The starting design was a 94-residue, three-helix minibinder lying against the N-terminal helix of its target, a ComF family protein from Chloroflexota.

Target: MPSKGHWEYLFYHLFWTGLDWLYPPNCGGCGKRGFKWCPDCQSNVKLLEDNLCPSCGQSSIHSSICYTCRHHPPVYRAARSWAVFDGPVQQALHRLKYERDVGLGDSLAQFMIELFNSLDWPVDVVVPVPLSSTRMKERGYNQAAFLAKPLALSLGLQYKPEAVQKVRNTRSQVELTAAERRENVKGAFLARTEIVKNCSILIVDDVMTSGATLNSCANALLDAHARQVYCLTFARAKNPQGDGRK

Starting design: SMPENLKEFLEAFYEELMKILEETKDKKERKEVIEGMKDFAAYMKEMLKAIKKDIENESDDDDDEDVKMELKMIDIMLEFFDQFEKEVKKIEKQ

Predicted complex (target, then binder):
């Protein structure tokens, strides 16, 4: 609840809003000029609002625990996603990831803030899913952080991206089959006990597919004695695919 | 030009932030505004440096005019935030 976080967020938000006046934005979903997020794209978003698995947040009849969570319960308390990874949502995340549209990240975080406020989750600390050192070297930035930082600051929560890191184990990762990567990335993350002990943690990522990455990250946090872990993503894949592939 | 327009925007943005600070009369809240300004500038610099590195690593052809302009705009913003931090630190000591 630091008051300086409120001012930091305000200045961050004012900066991007002001820049939009100078360089009018293109819609994150369709590219239409003059919009950050146009009404047509908003109308095409498939929101995840009702009939969700209470554990992983995928669509589930009568909001029952889905088959996967019954047989392979995740270690996190709950996961939720704002929308299905499709159409304009897919385009917006592509721009954030590959076109370095950081100002769009502030806009997209607003939807996640509204979702989080509806969930009544007790959270102390926000942590983005870290990239591996190899991915950081290639990309130079973590796109999940562009969502997690404004979310944490706007909500008055602590932002601690250093709380968890992806373990650099190239031999272990190289030797994993597609099936092993898809099911569980065991030992892929290490959390810092001094940061997370007895805290309720919110893990933030851009897209949830099978949830294996989120579960592995949550497991590392719990091994470091976090009290509990929740997960929030901007989008969720509508169908399990061979997601270890491009 | 786009670089000149960016510089004018940054000057106007600086003036708006200083107006907020001047209008904050409570000593406790004023201290929080200054700390927020320092944290904001540090975060923006960290982010801009990461983006610059990503552009430099991705570009195989440095003759791309769009890439040159993007890097120039980033450098203008980095210089602004360096100077912004210096000014906020001077104000903090007053």
């Amino acid at each position: 609840m630091p008051s300086k976080g409120h001012w930091e967020y305000l200045f961050y938000h004012l900066f991007w809003t002001g820049l939009d006046w100078l360089y009018p934005p293109n819609c994150g979903g369709c590219g239409k000029r003059g919009f950050k997020w146009c009404p047509d794209c908003q109308s095409n978003v498939k929101l995840l609002e009702d009939n969700l698995c209470p554990s992983c947040g995928q669509s589930s009849i009568h909001s029952s625990i889905c088959y996967t969570c019954r047989h392979h319960p995740p270690v996190y308390r709950a996961a939720r996603s704002w929308a299905v990874f499709d159409g304009p949502v897919q385009q917006a995340l592509h721009r954030l990831k590959y076109e370095r549209d950081v100002g769009l990240g502030d806009s997209l975080a607003q939807f996640m803030i509204e979702l989080f406020n509806s969930l009544d989750w007790p959270v102390d600390v926000v942590v983005p899913v870290p990239l591996s050192s190899t991915r950081m070297k290639e990309r130079g930035y973590n796109q999940a952080a562009f969502l997690a930082k404004p979310l944490a600051l706007s909500l008055g929560l602590q932002y601690k991206p250093e709380a968890v890191q992806k373990v650099r184990n190239t031999r272990s990762q190289v030797e994993l089959t597609a099936a092993e990567r898809r099911e569980n990335v065991k030992g892929a993350f290490l959390a810092r006990t001094e940061i997370v002990k007895n805290c309720s943690i919110l893990i933030v990522d851009d897209v949830m597919t099978s949830g294996a990455t989120l579960n592995s990250c949550a497991n590392a946090l719990l091994d470091a004695h976090a009290r509990q872990v929740y997960c929030l993503t901007f989008a969720r894949a509508k169908n399990p695919q061979g997601d270890g592939r491009k | 030009s786009m670089p000149e327009n960016l510089k004018e925007f940054l000057e106007a943005f600086y003036e708006e932030l200083m107006k907020i600070l001047e209008e904050t009369k409570d000593k406790k809240e004023r201290k929080e505004v200054i700390e927020g300004m320092k944290d904001f500038a540090a975060y923006m610099k960290e982010m801009l440096k990461a983006i610059k590195k990503d552009i430099e690593n991705e570009s195989d052809d440095d003759d791309d005019e769009d890439v040159k302009m993007e890097l120039k705009m980033i450098d203008i913003m980095l210089e602004f935030f360096d100077q912004f931090e210096k000014e906020v630190k001077k104000i903090e000591k007053q």

The binder's first two helices covered a hydrophobic stretch of the target running from Trp7 through Phe11 and Phe15 to Tyr23, and its third helix also touched the latter two. Charged pairs lay at either end: binder Asp39 with target Lys4, and binder Asp54, Glu58 and Glu70 with target Arg100. Nothing here was measured: the structures were predicted, and each effect on binding reflects a model's assessment of the interface.

The first mutant, p.Glu32Val with p.Leu48Phe and p.Asp54Ser, was predicted to improve binding. All three sat on helix 2. Val32 gave up a hydrogen bond to target Ser3 but lay against both Ser3 and Lys4, while Phe48 reached target Phe15, where leucine had made no lasting contact. Ser54 traded the salt bridge with target Arg100 for a hydrogen bond to the backbone of Arg139, a job suited to a short hydroxyl side chain. Their contributions could not be separated, and together they became the working design.

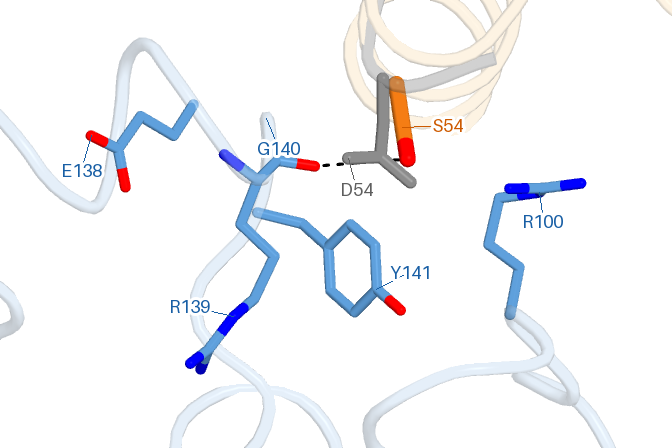
The p.Asp54Ser site near target Arg100, Arg139 and Tyr141, with the old side chain gray, the new one orange and target residues blue. In every panel, a dashed line is a polar contact in that particular model; the text follows the consensus of the predictions, so the two can differ.

Adding p.Val32Phe, p.Gly36Ala and p.Tyr43His gave a mutant that ranked worse and was set aside. Phe32 found no partners beyond those of valine, and Ala36 settled against target Lys4, Trp7, Glu8 and Phe11. His43 hydrogen-bonded to target Glu8 but lost the tyrosine's contacts with Tyr12 and Lys149, possibly a poor exchange for that broad aromatic surface.

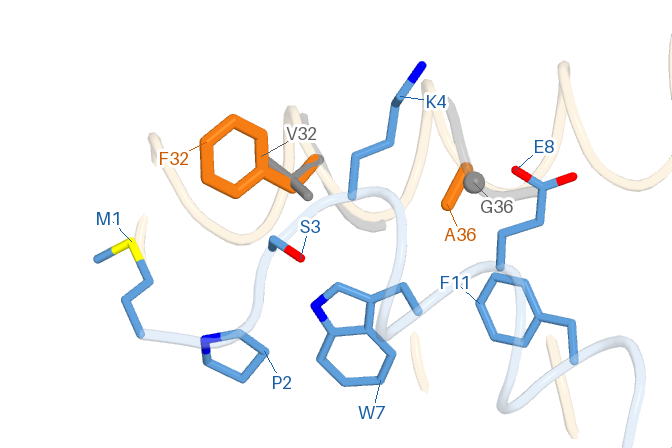
The p.Val32Phe and p.Gly36Ala sites with target Ser3, Lys4, Trp7 and Glu8.

For p.Gly36Ala with p.Ala50Gly, p.Ile55Val and p.Met77Gln, the predicted effect was positive. The Ala36 methyl group met target Lys4, Trp7 and Glu8, which glycine had only grazed. Gly50 remained peripheral, Val55 stayed on target Arg100, and Gln77 on helix 3 largely withdrew from target Phe15 and Leu19. Filling the gap at position 36 with a good helix former may have helped, although it had not been enough in the preceding mutant. All four substitutions were carried forward.

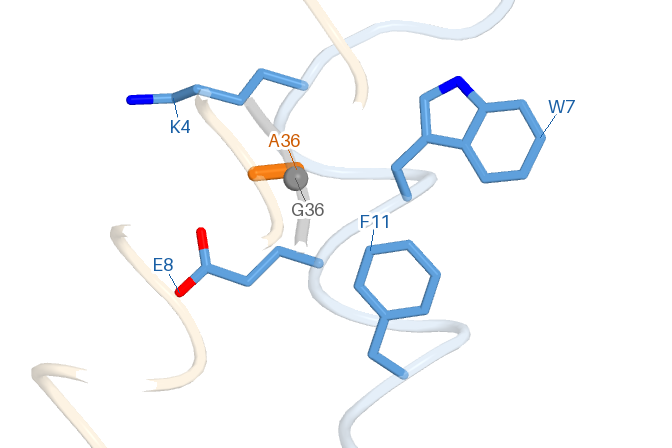
The p.Gly36Ala site among target Lys4, Trp7, Glu8 and Phe11.

A mutant combining p.Phe40Ile, p.Met47Leu, p.Ile51Glu and p.Glu58Tyr ranked far worse than the working design. Ile40 still touched target Phe11 and Tyr12, while Leu47 shifted from target Trp16 and Val102 to Phe146. Tyr58 lost the salt bridge to target Arg100, and Glu51 leaned on that arginine without replacing it. Binder Ser54 also lost its hydrogen bonds, so a disrupted polar network was a plausible cause.

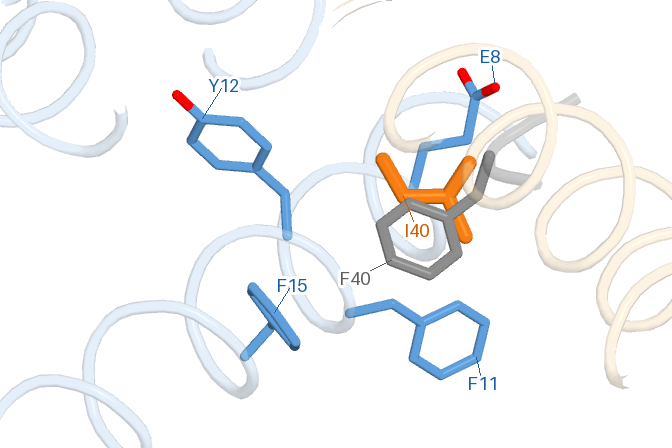
The p.Phe40Ile site facing target Phe11, Tyr12 and Phe15.

With p.Leu6Phe, p.Phe13Tyr, p.Asp39Tyr and p.Ile51Ala, the design was much less likely to bind, by the model. It could not be placed reliably, leaving no new contacts to interpret. Beforehand, binder Phe13 had rested on target Leu14 and Phe15, and Asp39 had paired with target Lys4, a salt bridge tyrosine cannot make. The other two positions had been marginal.

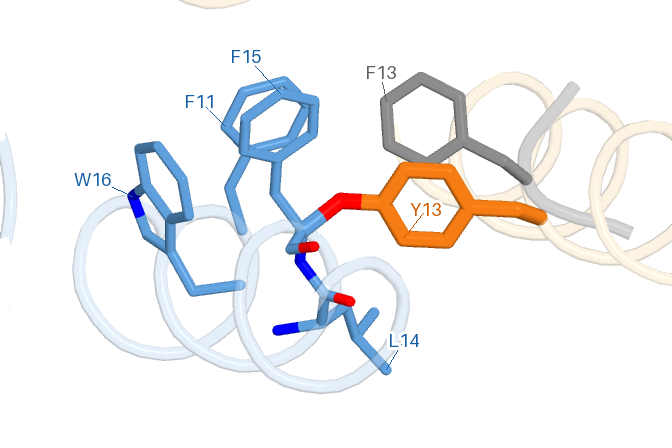
The p.Phe13Tyr site beside target Phe11, Leu14 and Phe15.

The helix 1 pair p.Phe9Trp and p.Phe13Gln ranked better and entered the working design. Trp9 laid a larger ring over the same target patch of Phe15, Gly18, Leu19 and Leu22, where the glycine's lack of a side chain probably left room. Gln13 made no persistent contact, so the aromatic ring there was dispensable in this setting. Nearby, binder Leu6 gained a backbone hydrogen bond to target Tyr23, while binder Asn5 slipped off target Leu22.

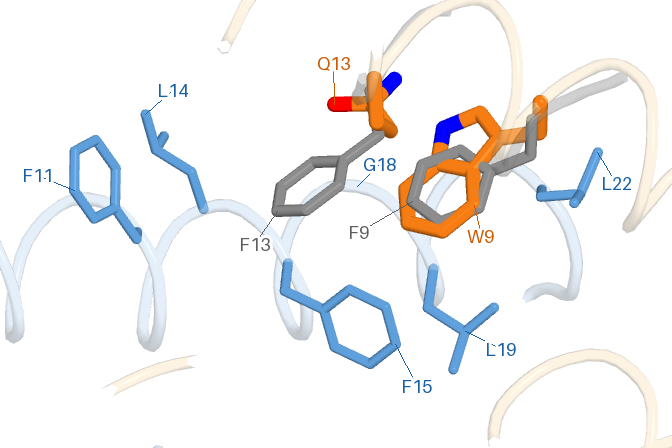
The p.Phe9Trp and p.Phe13Gln sites along target Leu14, Phe15, Gly18, Leu19 and Leu22.

Together, p.Trp9Tyr, p.Ser54Asp, p.Glu58Asp and p.Gln77Tyr were predicted to impair binding greatly. Tyr9 kept the tryptophan's partners and added hydrogen bonds to the target backbone, Asp54 and Asp58 both formed salt bridges with target Arg100, and Tyr77 touched target Phe15. Against that, position 54 lost its hydrogen bond to the backbone of target Arg139, and binder Phe48 came off target Phe15. These exchanges did not obviously explain so large a drop.

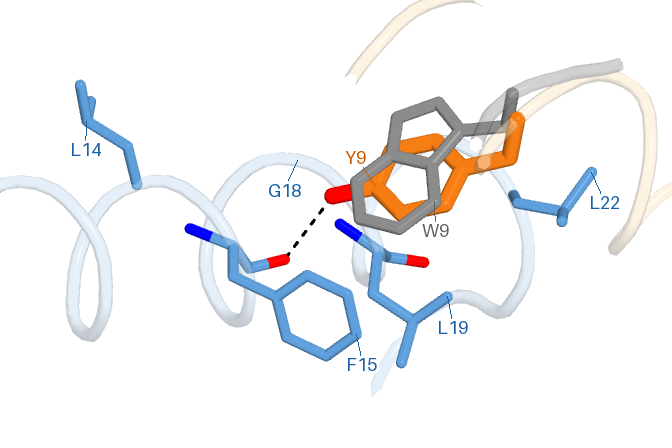
The p.Trp9Tyr site over target Phe15, Gly18, Leu19 and Leu22.

The predicted effect of p.Ile20Val, p.Glu35Asp and p.Phe81His was negative. Each kept its target partner, respectively Trp7, Lys4 and Phe15, though binder Leu6 lost its hydrogen bond to target Tyr23. Shorter side chains, and a polar histidine against a hydrophobic ring, may have made the same contacts less snug.

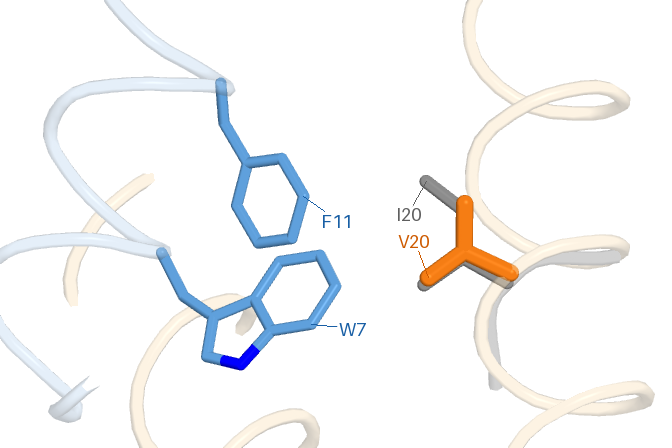
The p.Ile20Val site next to target Trp7 and Phe11.

The mutant carrying p.Glu29Ile and p.Glu58Asn, at opposite ends of helix 2, ranked far worse. No trustworthy binding arrangement emerged. Glu29 had touched target Met1, and Glu58 had formed a salt bridge with target Arg100. Neutralizing that bridge was a reasonable suspect, but the substitutions were not tested apart.

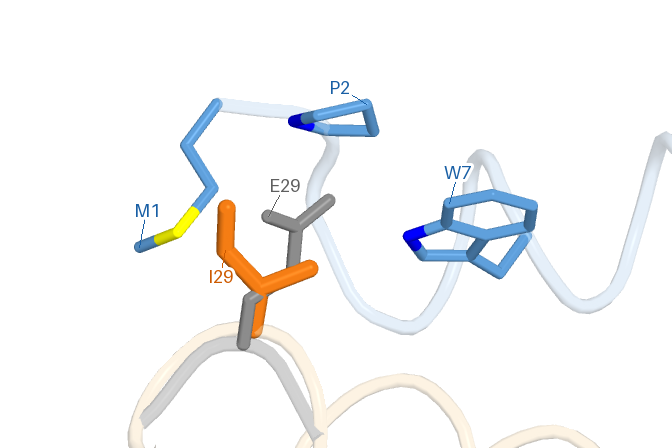
The p.Glu29Ile site near target Met1, Pro2 and Trp7, with the mutant overlaid on the earlier design's pose.

Introducing p.Glu35Pro, p.Ala36Val and p.Phe40Arg made binding far less likely, by the model, and left the binder's position uncertain. The old residues had covered target Lys4, Trp7, Glu8, Phe11 and Tyr12. On chemical grounds, proline could have distorted helix 2, valine could have crowded the alanine's niche, and arginine would have put a charge against aromatic rings.

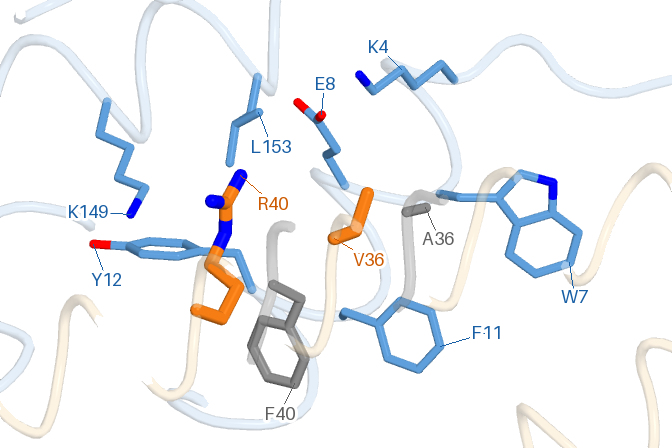
The p.Phe40Arg and p.Ala36Val sites with target Trp7, Glu8, Phe11 and Tyr12.

The set p.Met2Leu, p.Leu17Val, p.Met37Phe and p.Val55Phe had a strongly negative predicted effect. Val17 and Phe37 stayed on target Phe11, and Phe55 on target Arg100. Leu2 lay against target Leu22 and Tyr23, but the backbone hydrogen bonds from binder positions 2 and 6 to that tyrosine disappeared, as did the salt bridge from binder Glu70 to target Arg100. Hydrophobic swaps thus seemed able to unsettle polar contacts nearby.

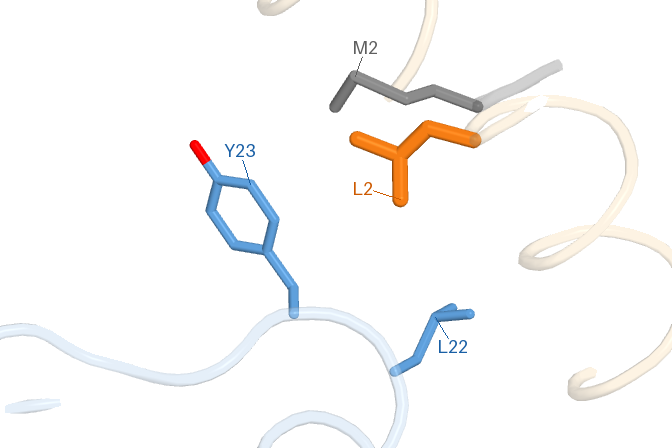
The p.Met2Leu site beside target Leu22 and Tyr23.

A mutant with p.Ile20Pro, p.Glu29Leu, p.Phe48Tyr and p.Gly50Asn ranked far worse, and the model found no dependable placement for it. Ile20 had rested on target Trp7, Glu29 on target Met1, and Phe48 on target Phe15 and Trp16, while Gly50 had hardly engaged. A proline within helix 1 or a hydroxyl in the aromatic cluster might have been responsible.

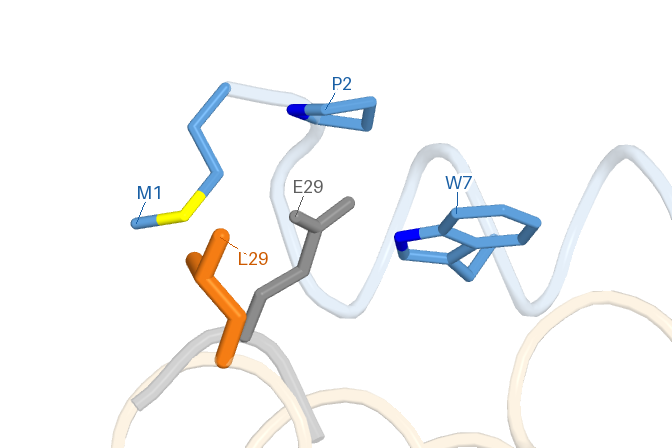
The p.Glu29Leu site near target Met1, Pro2 and Trp7, with the mutant superimposed on the earlier design's pose.

Combining p.Asn5His, p.Glu35Asp, p.Asp39Gly and p.Val55Thr was predicted to impair binding severely. His5 remained at the fringe and Asp35 still touched target Lys4, but Gly39 removed the salt bridge to that lysine and may have loosened the helix. Thr55 gained a hydrogen bond to target Arg100 while binder Ser54 lost its own, so the new bond came as an exchange.

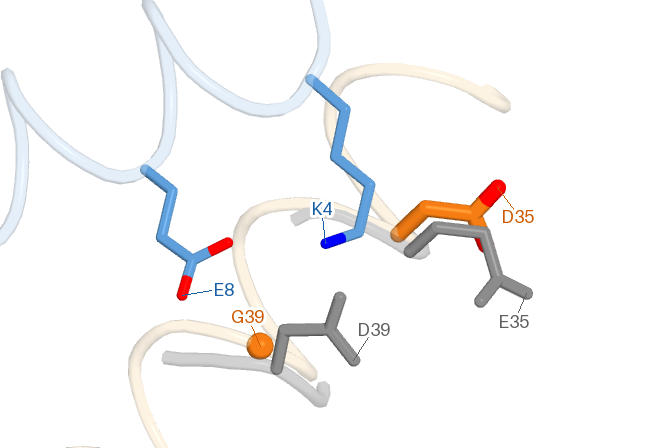
The p.Asp39Gly and p.Glu35Asp sites opposite target Lys4 and Glu8.

With p.Val33Ala, p.Asp39Glu and p.Tyr43Phe, the mutant ranked far worse. Ala33 still met target Trp7, and Phe43 still met target Tyr12 and Lys149. The longer Glu39 touched target Lys4 without forming the salt bridge, yet stayed near the negative charge of target Glu8. Keeping the repulsion while losing the pairing may have hurt, though the contact changes were modest for such a fall.

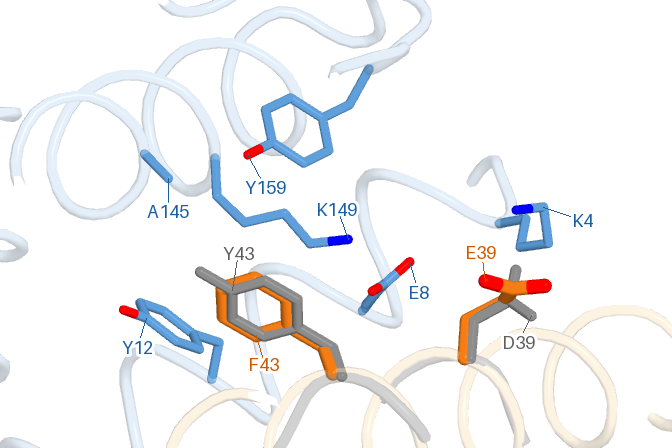
The p.Tyr43Phe and p.Asp39Glu sites with target Lys4, Glu8, Tyr12 and Lys149.

For p.Leu6Ala, p.Phe40Met, p.Gly50Asp and p.Glu58Arg, the predicted effect was large and negative. Arg58 put a positive charge beside target Arg100 in place of a salt bridge, a likely source of repulsion, and the binder shifted. Met40 spread over more of the target and Asp50 stayed peripheral. On helix 1, Ala6 and Met2 let go of target Tyr23, and Trp9 lost target Phe15 while picking up Trp21.

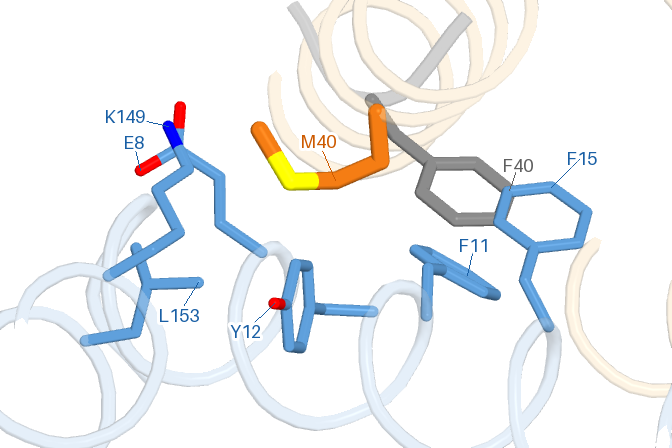
The p.Phe40Met site among target Glu8, Phe11, Tyr12, Phe15 and Lys149.

Pairing p.Trp9Phe with p.Glu29Gln made the design less likely to bind, by the model. Phe9 touched the same target residues as tryptophan had, and Gln29 kept target Met1 while adding a hydrogen bond to the backbone of Pro2. With no contact lost, the smaller ring's reduced coverage was a plausible explanation, although an effect of Gln29 could not be excluded.

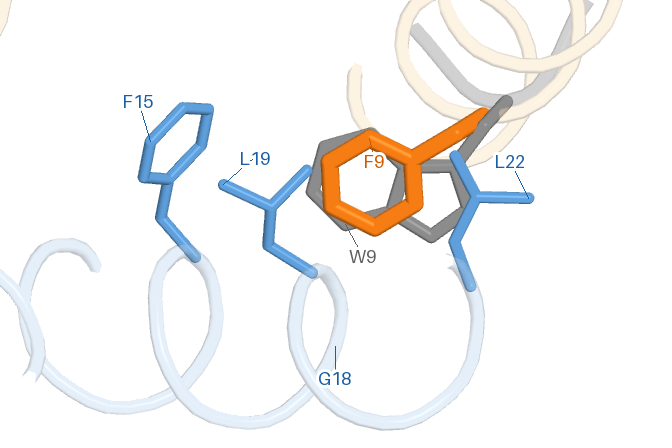
The p.Trp9Phe site against target Phe15, Gly18, Leu19 and Leu22.

The mutant bearing p.Met2Trp, p.Tyr43Phe, p.Met47Gln and p.Glu70Lys ranked far worse. Trp2 and Phe43 preserved their predecessors' contacts. Gln47 left target Trp16 and set a polar amide against Val102 and Phe146, while Lys70 replaced a salt bridge to target Arg100 with a like charge. Either mismatch could have contributed.

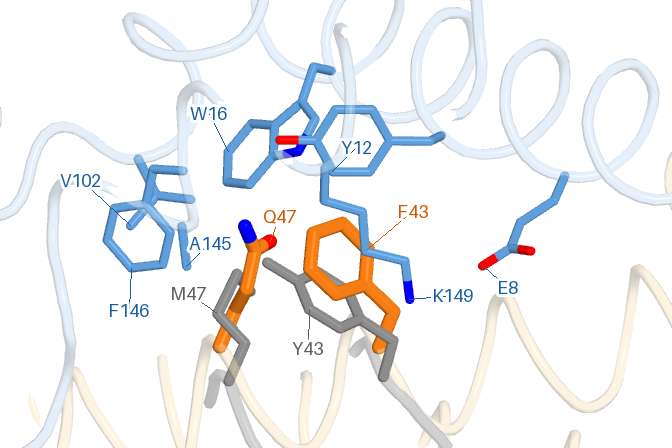
The p.Met47Gln and p.Tyr43Phe sites with target Tyr12, Trp16, Val102, Phe146 and Lys149.

The best design overall was therefore the working design reached with the sixth mutant, carrying p.Phe9Trp, p.Phe13Gln, p.Glu32Val, p.Gly36Ala, p.Leu48Phe, p.Ala50Gly, p.Asp54Ser, p.Ile55Val and p.Met77Gln. It ranked far better than the start, and its interface was predicted with confidence.

Final design: SMPENLKEWLEAQYEELMKILEETKDKKERKVVIEAMKDFAAYMKEMFKGIKKSVENESDDDDDEDVKMELKMIDIQLEFFDQFEKEVKKIEKQ

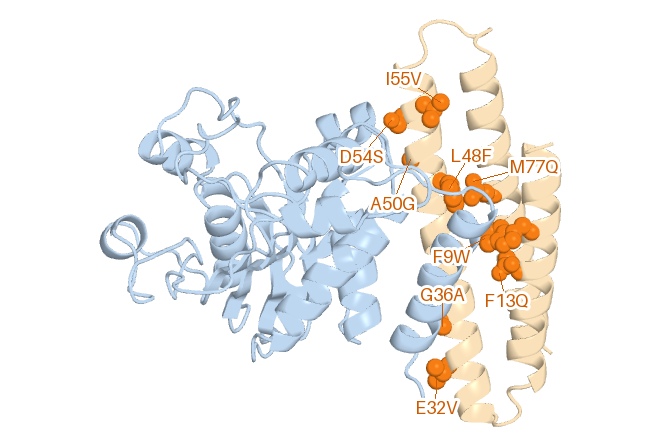
The whole final complex, with the target pale blue, the binder pale orange and side chains that differ from the start as orange spheres.

Because substitutions always came in groups, the preferences at single positions remain inferences. Along the target's N-terminal helix, the predictions favored broad hydrophobic cover from the binder: tryptophan at 9 over target Gly18 and its neighbours, phenylalanine at 40 on target Phe11 and Tyr12, and phenylalanine at 48 on target Phe15 and Trp16, supported by binder Tyr43 and Met47. They favored a small alanine at binder position 36 and an N-terminus whose backbone could hydrogen-bond to target Tyr23, while positions 13 and 77 tolerated glutamine.

At the polar ends, the predictions favored binder Asp39 against target Lys4, binder Glu58 and Glu70 around target Arg100, and a serine at 54 reaching the backbone of target Arg139. Length appeared to matter as well as charge, since every mutant altering binder position 39 or 58 ranked far worse, even when the replacement was another acid. The predictions disfavored designs with positive charges beside target Arg100, prolines within the binding helices, or polar replacements at binder positions 40, 47 and 81.